The binder covered a surface of the DUF6894 domain-containing protein from the Rhizobium/Agrobacterium group where strands, an acidic loop and a helical face came together, mixing hydrophobic and charged side chains.

Target sequence: MPRYYFNIIAGDGFRQDLEGTELPSLEDAKAEAIEDARALMSDAILLGQDISSRRLEICNEAGDVLLTVLFKDAIKPVA

Starting minibinder, 75 residues: MSPEARARRRALLAVKMSAAEQGDLSPDQERQLDEALRRPDASVEEVKDVLRRVFPDSDLPTAVFVLHFRNFLRQ

Predicted complex (target, then binder):
Amino acid sequence: MPRYYFNIIAGDGFRQDLEGTELPSLEDAKAEAIEDARALMSDAILLGQDISSRRLEICNEAGDVLLTVLFKDAIKPVA
Amino acid sequence: MSPEARARRRALLAVKMSAAEQGDLSPDQERQLDEALRRPDASVEEVKDVLRRVFPDSDLPTAVFVLHFRNFLRQ
Repeated sequence: MPRYYFNIIAGDGFRQDLEGTELPSLEDAKAEAIEDARALMSDAILLGQDISSRRLEICNEAGDVLLTVLFKDAIKPVA
Repeated sequence: MSPEARARRRALLAVKMSAAEQGDLSPDQERQLDEALRRPDASVEEVKDVLRRVFPDSDLPTAVFVLHFRNFLRQ
């Protein structure tokens, strides 16, 4: 199974994922990133922080960025 | 050790290693994380509180913890 790395990119810094996660496909990695973004935003909201300007970069073992998931795209506006 | 406790410990290790790799871990911060790693009974919220105290200027270490805890718990 391929290993995907989920790096957190913020305006004031970043954090590399050194562990990685084995997932069957990039489609599964994207779904994982969306759920992770939602969890991180949920924690931040409870602290009164809006981190929706951040993104996750899904990378392979070689460090290539395969896909970018914007935090704000993990949620939908509701009227 | 429960799957949850294992995931918590491993996620806390991931925070330490990520911060160290990026040069964002002072000796005092490392000692505090190592102390937290020796406490297998801490809850997720207690670990987050520790991370906020050890790294008062950034929530990125707490974010790394949350991301990895979710991944390790599912494994």

All structures and outcomes here reflect a computed view of the interface, not laboratory measurements. Each candidate made one replacement in the baseline, the best binder up to that point.

## Candidate 1: p.Leu60Asp

Binder Leu60, in helix 4, rested against target Gly13 and Phe14. Relative to the baseline, p.Leu60Asp made the predicted interaction much weaker. No reliable binding pose emerged, perhaps because burying a carboxylate at this nonpolar contact was costly.

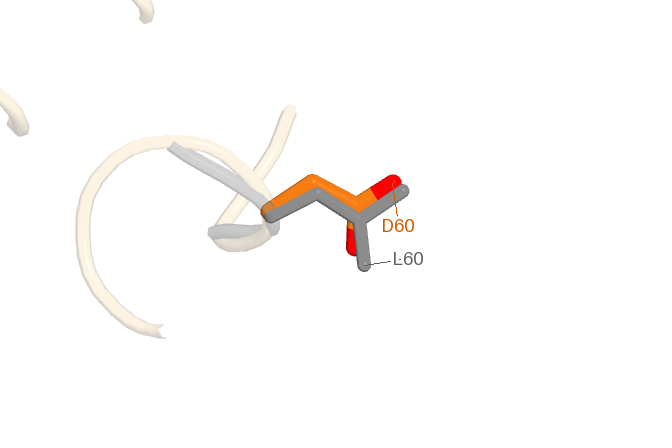
Overlay of p.Leu60Asp, with the old side chain gray and the new one orange; target residues, blue in close-ups, were too distant to draw. Each close-up shows one of several predicted models, with close polar atoms joined by dashes; the discussion ignores those that don't recur across predictions.

## Candidate 2: p.Leu67Arg

Binder Leu67, in helix 4, touched target Ile8 and Asp36. The p.Leu67Arg change severely hurt predicted binding. The binder could not be placed with confidence. Despite the nearby acid, a long, charged side chain probably suited the space beside target Ile8 poorly.

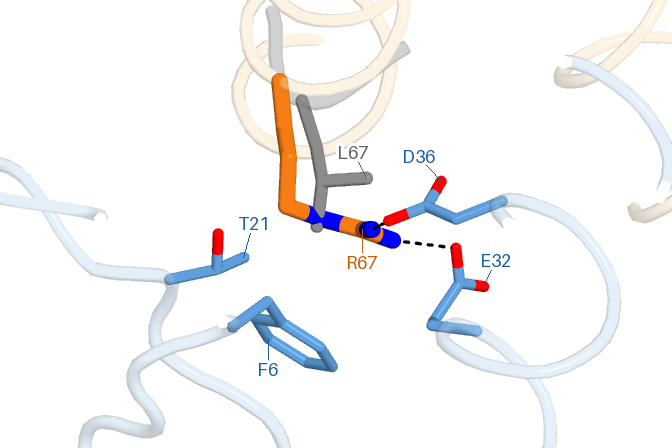
Overlay of p.Leu67Arg with target Phe6, Thr21, Glu32 and Asp36.

## Candidate 3: p.Val66Pro

Logged p.Val66Pro in helix 4, where valine had contacted target Leu40. Predicted affinity for the target: sharply worsened. The pose became uncertain. Proline lacks the backbone amide hydrogen that helices rely on, so it probably distorted this one.

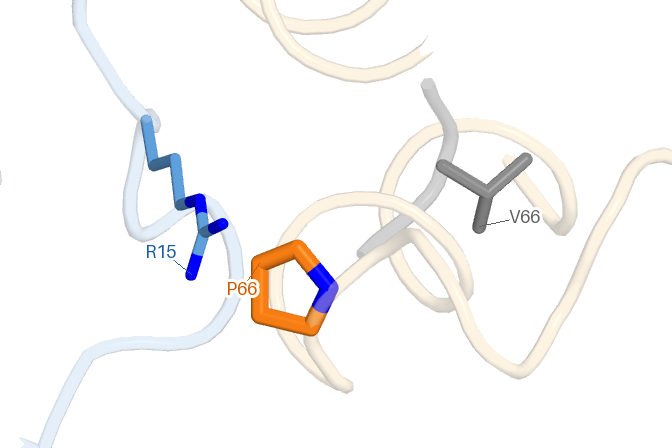
Overlay of p.Val66Pro with target Arg15.

## Candidate 4: p.Leu60Trp

Tryptophan replaced the binder leucine beside target Gly13 and Phe14. Relative to the baseline, p.Leu60Trp made the modelled interaction much weaker. No dependable pose was found; the large ring may have been hard to accommodate in this particular sequence.

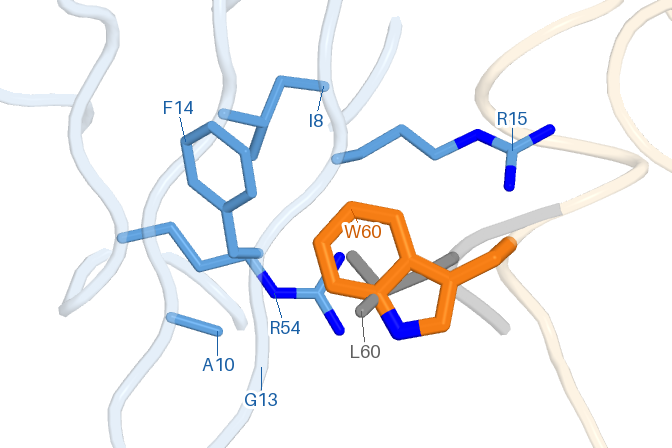
p.Leu60Trp with target Gly13, Phe14, Arg15 and their neighbours.

## Candidate 5: p.Met17Arg

Binder Met17, in helix 1, only grazed target Leu18. The p.Met17Arg change greatly helped predicted binding and entered the baseline. Arginine lay against target Leu18 and formed a salt bridge with target Glu19, so both its aliphatic stem and its charged tip probably contributed. Target Glu19 lost its bridge to binder Arg10 but gained contacts with binder Ala14 and His68.

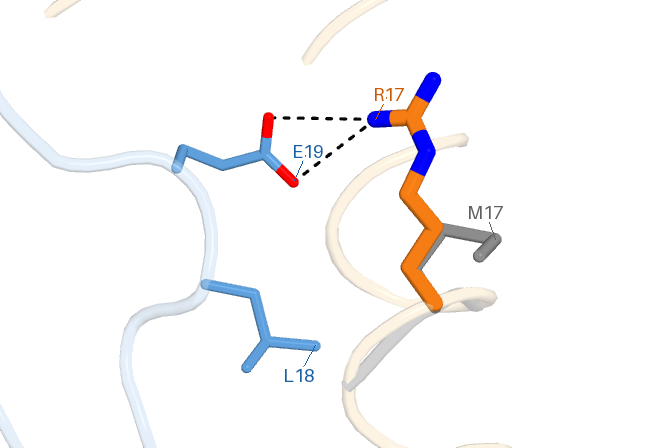
p.Met17Arg with target Leu18 and Glu19.

## Candidate 6: p.Val64Phe

Logged p.Val64Phe in helix 4, where valine had leaned on target Arg15. Predicted affinity: greatly worsened. The ring reached target Ile8, Arg15, Gln16 and Asp17, while binder Arg70 stopped packing against target Glu35. The extra bulk may have shifted the helix from its preferred seat.

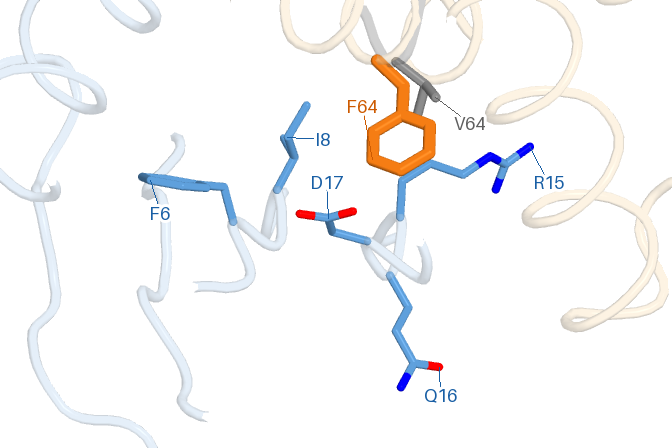
p.Val64Phe with target Phe6, Ile8, Arg15, Gln16 and Asp17.

## Candidate 7: p.Asp49Ala

Binder Asp49, in helix 3, had no lasting contact with the target. Relative to the baseline, p.Asp49Ala made the predicted interaction neither appreciably stronger nor weaker, and was not kept. Alanine also found no partner, which likely explained the indifference.

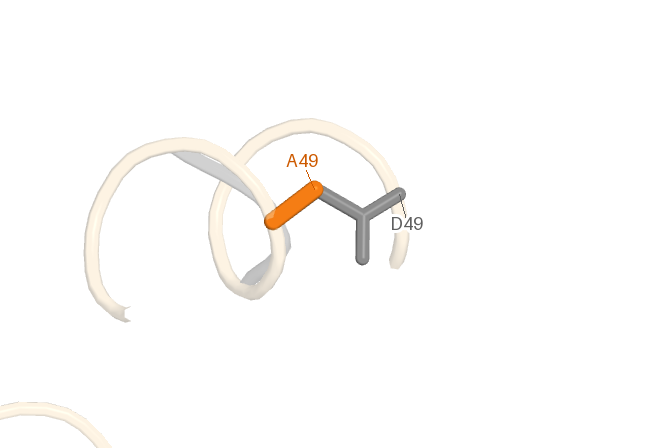
p.Asp49Ala, with no target residue near enough to draw.

## Candidate 8: p.Leu60Phe

Binder Leu60 still lay against target Gly13 and Phe14. The p.Leu60Phe change badly hurt predicted binding. Phenylalanine added contacts with target Ile8 and Arg15, but binder Gln22 lost its hydrogen bonds to the backbone of target Phe14 and Gln16. That loss may have outweighed the added packing.

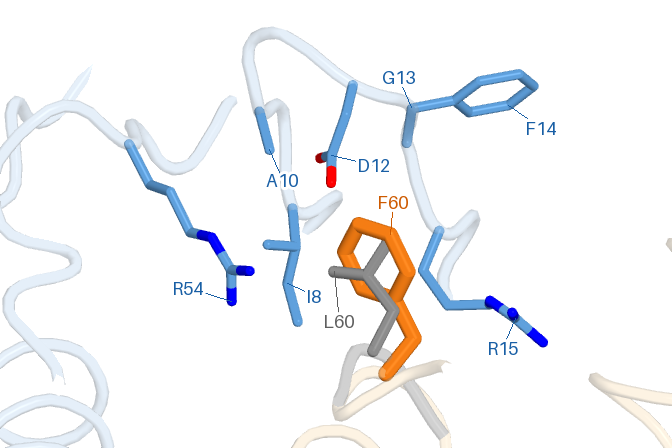
p.Leu60Phe with target Ile8, Gly13, Phe14, Arg15 and their neighbours.

## Candidate 9: p.Ala14Arg

Logged p.Ala14Arg in helix 1, where alanine had sat against target Glu19. Computed affinity: much worse. No trustworthy pose remained. The charges were complementary, but there was probably too little room for arginine.

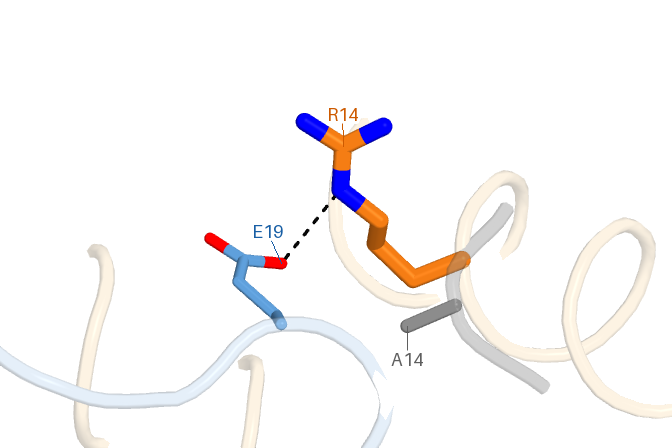
p.Ala14Arg with target Glu19.

## Candidate 10: p.Arg70Tyr

Binder Arg70, in helix 4, formed salt bridges with target Glu35 and Asp36 and touched target Ala39. Relative to the baseline, p.Arg70Tyr made the predicted interaction far weaker. The binder's placement became unreliable, plausibly because neutral tyrosine could not replace the charge pairing.

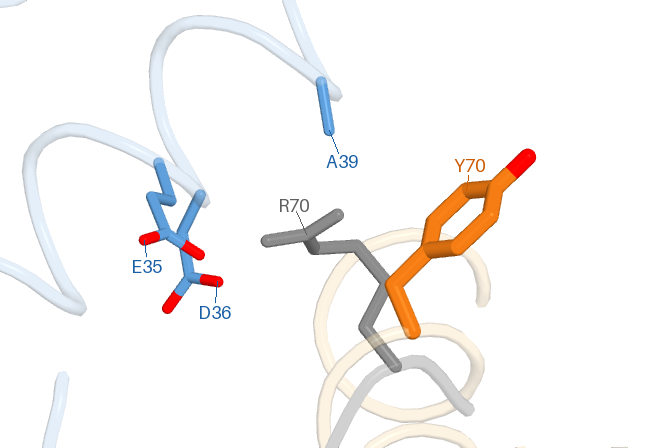
p.Arg70Tyr with target Glu35, Asp36 and Ala39.

## Candidate 11: p.Ala19Leu

Binder Ala19, in helix 1, just brushed target Arg15. The p.Ala19Leu change hurt modelled binding. Leucine made the same marginal contact, while binder Gln22 and Leu60 lost their packing against target Phe14, suggesting that it disturbed its neighbours.

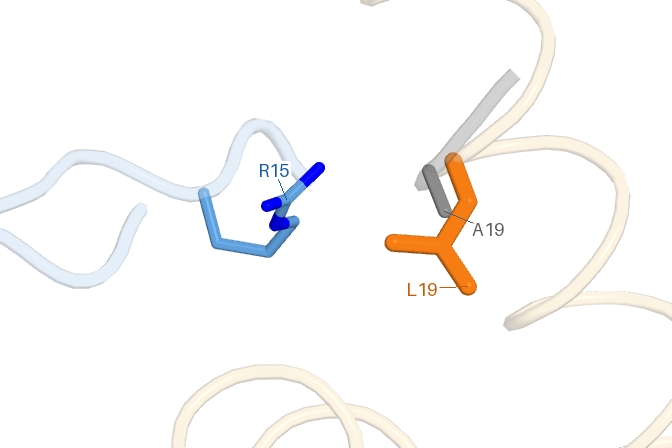
p.Ala19Leu with target Arg15.

## Candidate 12: p.Glu21Leu

Logged p.Glu21Leu in helix 1, where glutamate had rested on target Leu18. Predicted affinity: steeply reduced. Leucine kept that contact, so the contacts did not explain the drop.

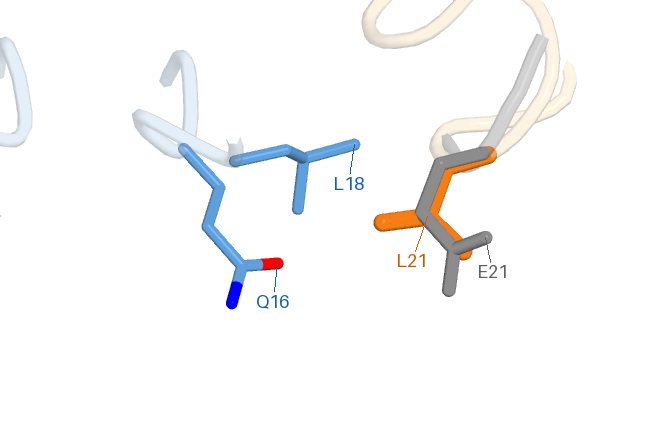
p.Glu21Leu with target Gln16 and Leu18.

## Candidate 13: p.Glu21Val

Valine replaced the same binder glutamate beside target Leu18. Relative to the baseline, p.Glu21Val made the computed interaction weaker. The contact again persisted, and binder Leu67 regained one with target Asp36. Glutamate's charge or polarity may have mattered in a way the contacts did not reveal.

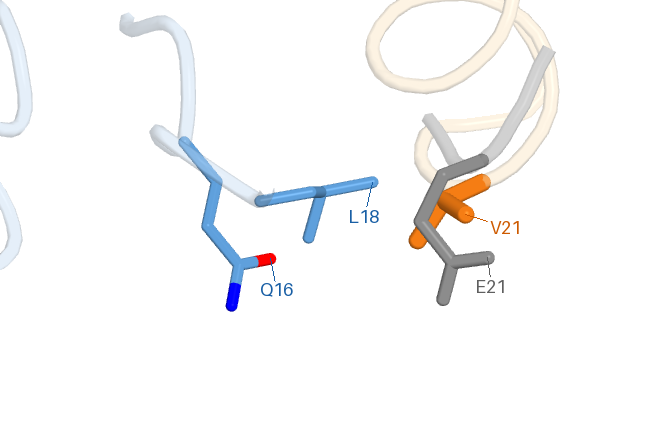
p.Glu21Val with target Gln16 and Leu18.

## Candidate 14: p.Arg74Tyr

Binder Arg74, at the end of helix 4, formed a salt bridge with target Glu32. The p.Arg74Tyr change was roughly neutral for predicted binding and was not carried forward. Tyrosine made no persistent contact, while binder His68 gained one with target Asp17. The lost bridge was probably exposed to solvent and worth little.

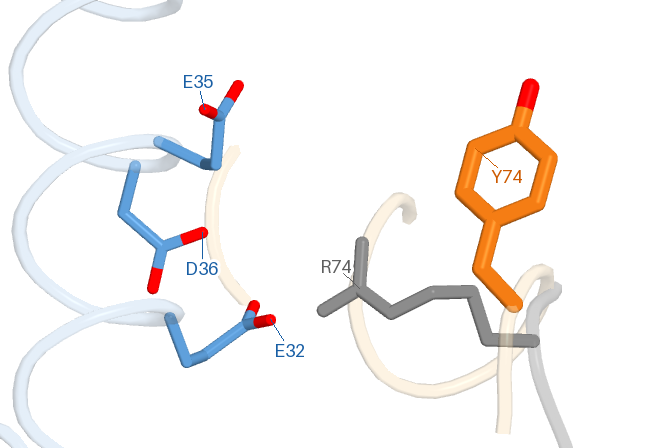
p.Arg74Tyr with target Glu32, Glu35 and Asp36.

## Candidate 15: p.His68Gln

Logged p.His68Gln in helix 4, where histidine had touched target Glu19. Predicted affinity: improved, making this the baseline. Glutamine kept that contact and hydrogen-bonded to target Asp17, its flexible amide probably fitting the acidic loop better. Binder Asn71 gained a hydrogen bond to the backbone of target Gly20, while binder Gln22 lost one to target Gln16.

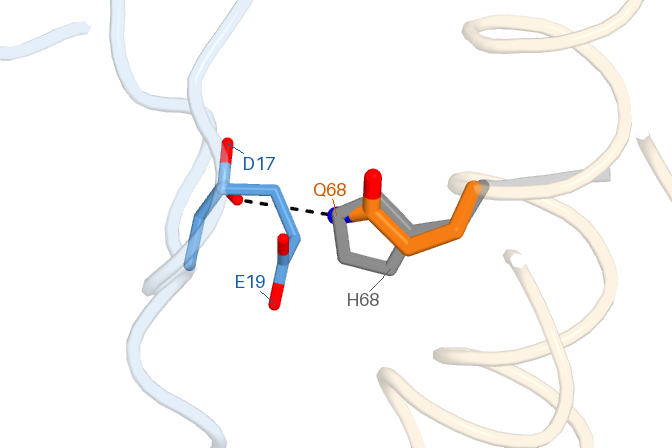
p.His68Gln with target Asp17 and Glu19.

## Candidate 16: p.Leu60Trp

In the baseline now carrying Arg17 and Gln68, binder Leu60 contacted target Gly13, Phe14 and Arg15. Here p.Leu60Trp left the predicted interaction about as strong as before, and leucine stayed. Tryptophan additionally reached target Ile8, Ala10 and Arg54, perhaps offset by the loss of the hydrogen bond from binder Gln22 to target Phe14. The contrast with candidate 4 suggested that tolerance for this ring depended on the rest of the binder.

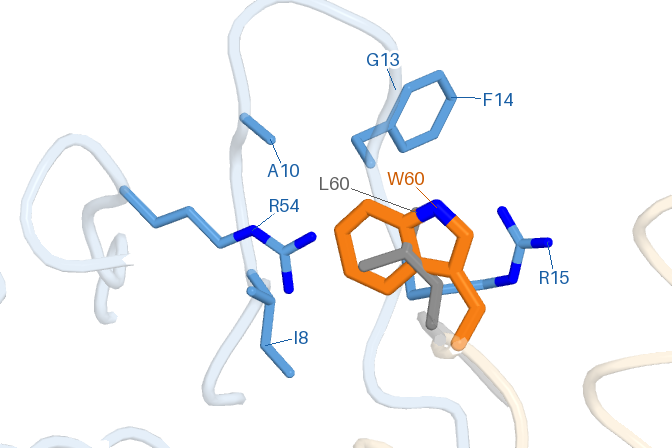
p.Leu60Trp with target Ile8, Ala10, Gly13, Phe14, Arg15 and Arg54.

## Candidate 17: p.Lys48Leu

Binder Lys48, in helix 3, formed a salt bridge with target Asp43. The p.Lys48Leu change hurt predicted binding severely. Leucine had no stable partner on the target, suggesting that the charge pair had been an important anchor.

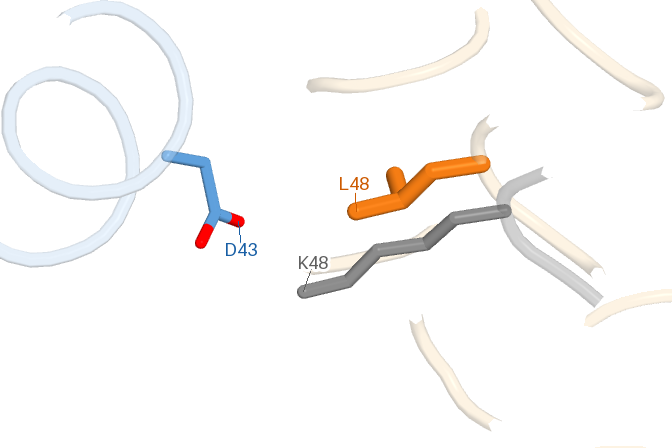
p.Lys48Leu with target Asp43.

## Candidate 18: p.Val64Arg

Logged p.Val64Arg, replacing the binder valine against target Arg15. Expected affinity: greatly worsened. No convincing pose emerged. As with phenylalanine, size was a likely problem, possibly compounded by repulsion from target Arg15.

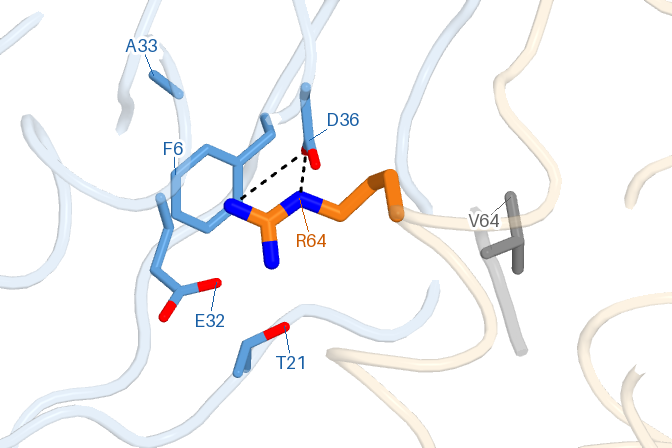
Overlay of p.Val64Arg with target Phe6, Thr21, Glu32, Ala33 and Asp36.

## Candidate 19: p.Asn71His

Binder Asn71, in helix 4, hydrogen-bonded to target Thr21 and the backbone of target Gly20. Relative to the baseline, p.Asn71His made the predicted interaction stronger, and was kept. Histidine gave up the backbone bond, hydrogen-bonded to target Thr21 and Asp36, and nestled against target Phe6, Glu32 and Asp36. Its ring probably helped by combining polar bonds with a broader packing surface.

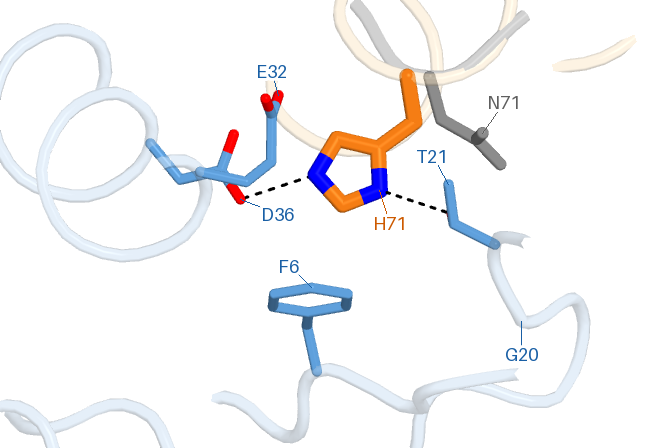
p.Asn71His with target Phe6, Gly20, Thr21, Glu32 and Asp36.

## The resulting design

Candidate 19 was the best overall, carrying p.Met17Arg, p.His68Gln and p.Asn71His, with predicted binding far better than at the start.

Final sequence: MSPEARARRRALLAVKRSAAEQGDLSPDQERQLDEALRRPDASVEEVKDVLRRVFPDSDLPTAVFVLQFRHFLRQ

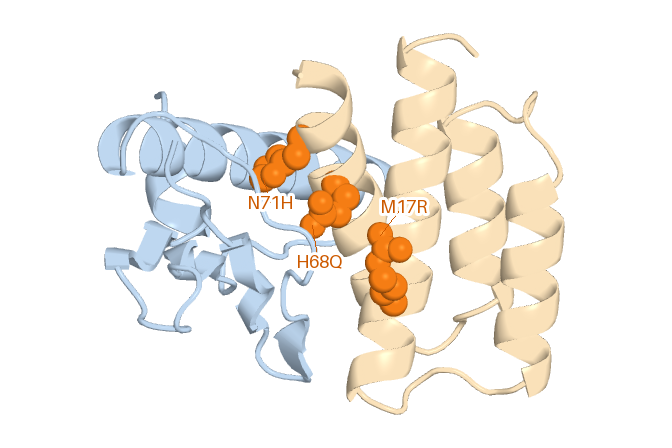
The final complex, with the target pale blue, the binder pale orange and side chains that differ from the start as orange spheres.

The predictions favored an interface carried by binder helix 4, with aliphatic Leu60, Val64, Val66 and Leu67 against the target's strands and helical face. Around these, they favored partners for the target's acids: positive side chains at binder positions 17, 48 and 70 for target Glu19, Asp43 and Glu35/Asp36 respectively, and hydrogen-bonding binder Gln68 and His71 for target Asp17 and Asp36. On binder helix 1, they preferred small alanines at 14 and 19, and glutamate over hydrophobic residues at 21. Binder positions 49 and 74 each tolerated the one replacement tried.

In the binder, the predictions argued against proline within helix 4, charge at 60, 64 or 67, extra bulk at 14, 19 or 64, and loss of the positive charge at 48 or 70. Aromatic rings at 60 were at best neutral for predicted binding, even when they touched more of the target.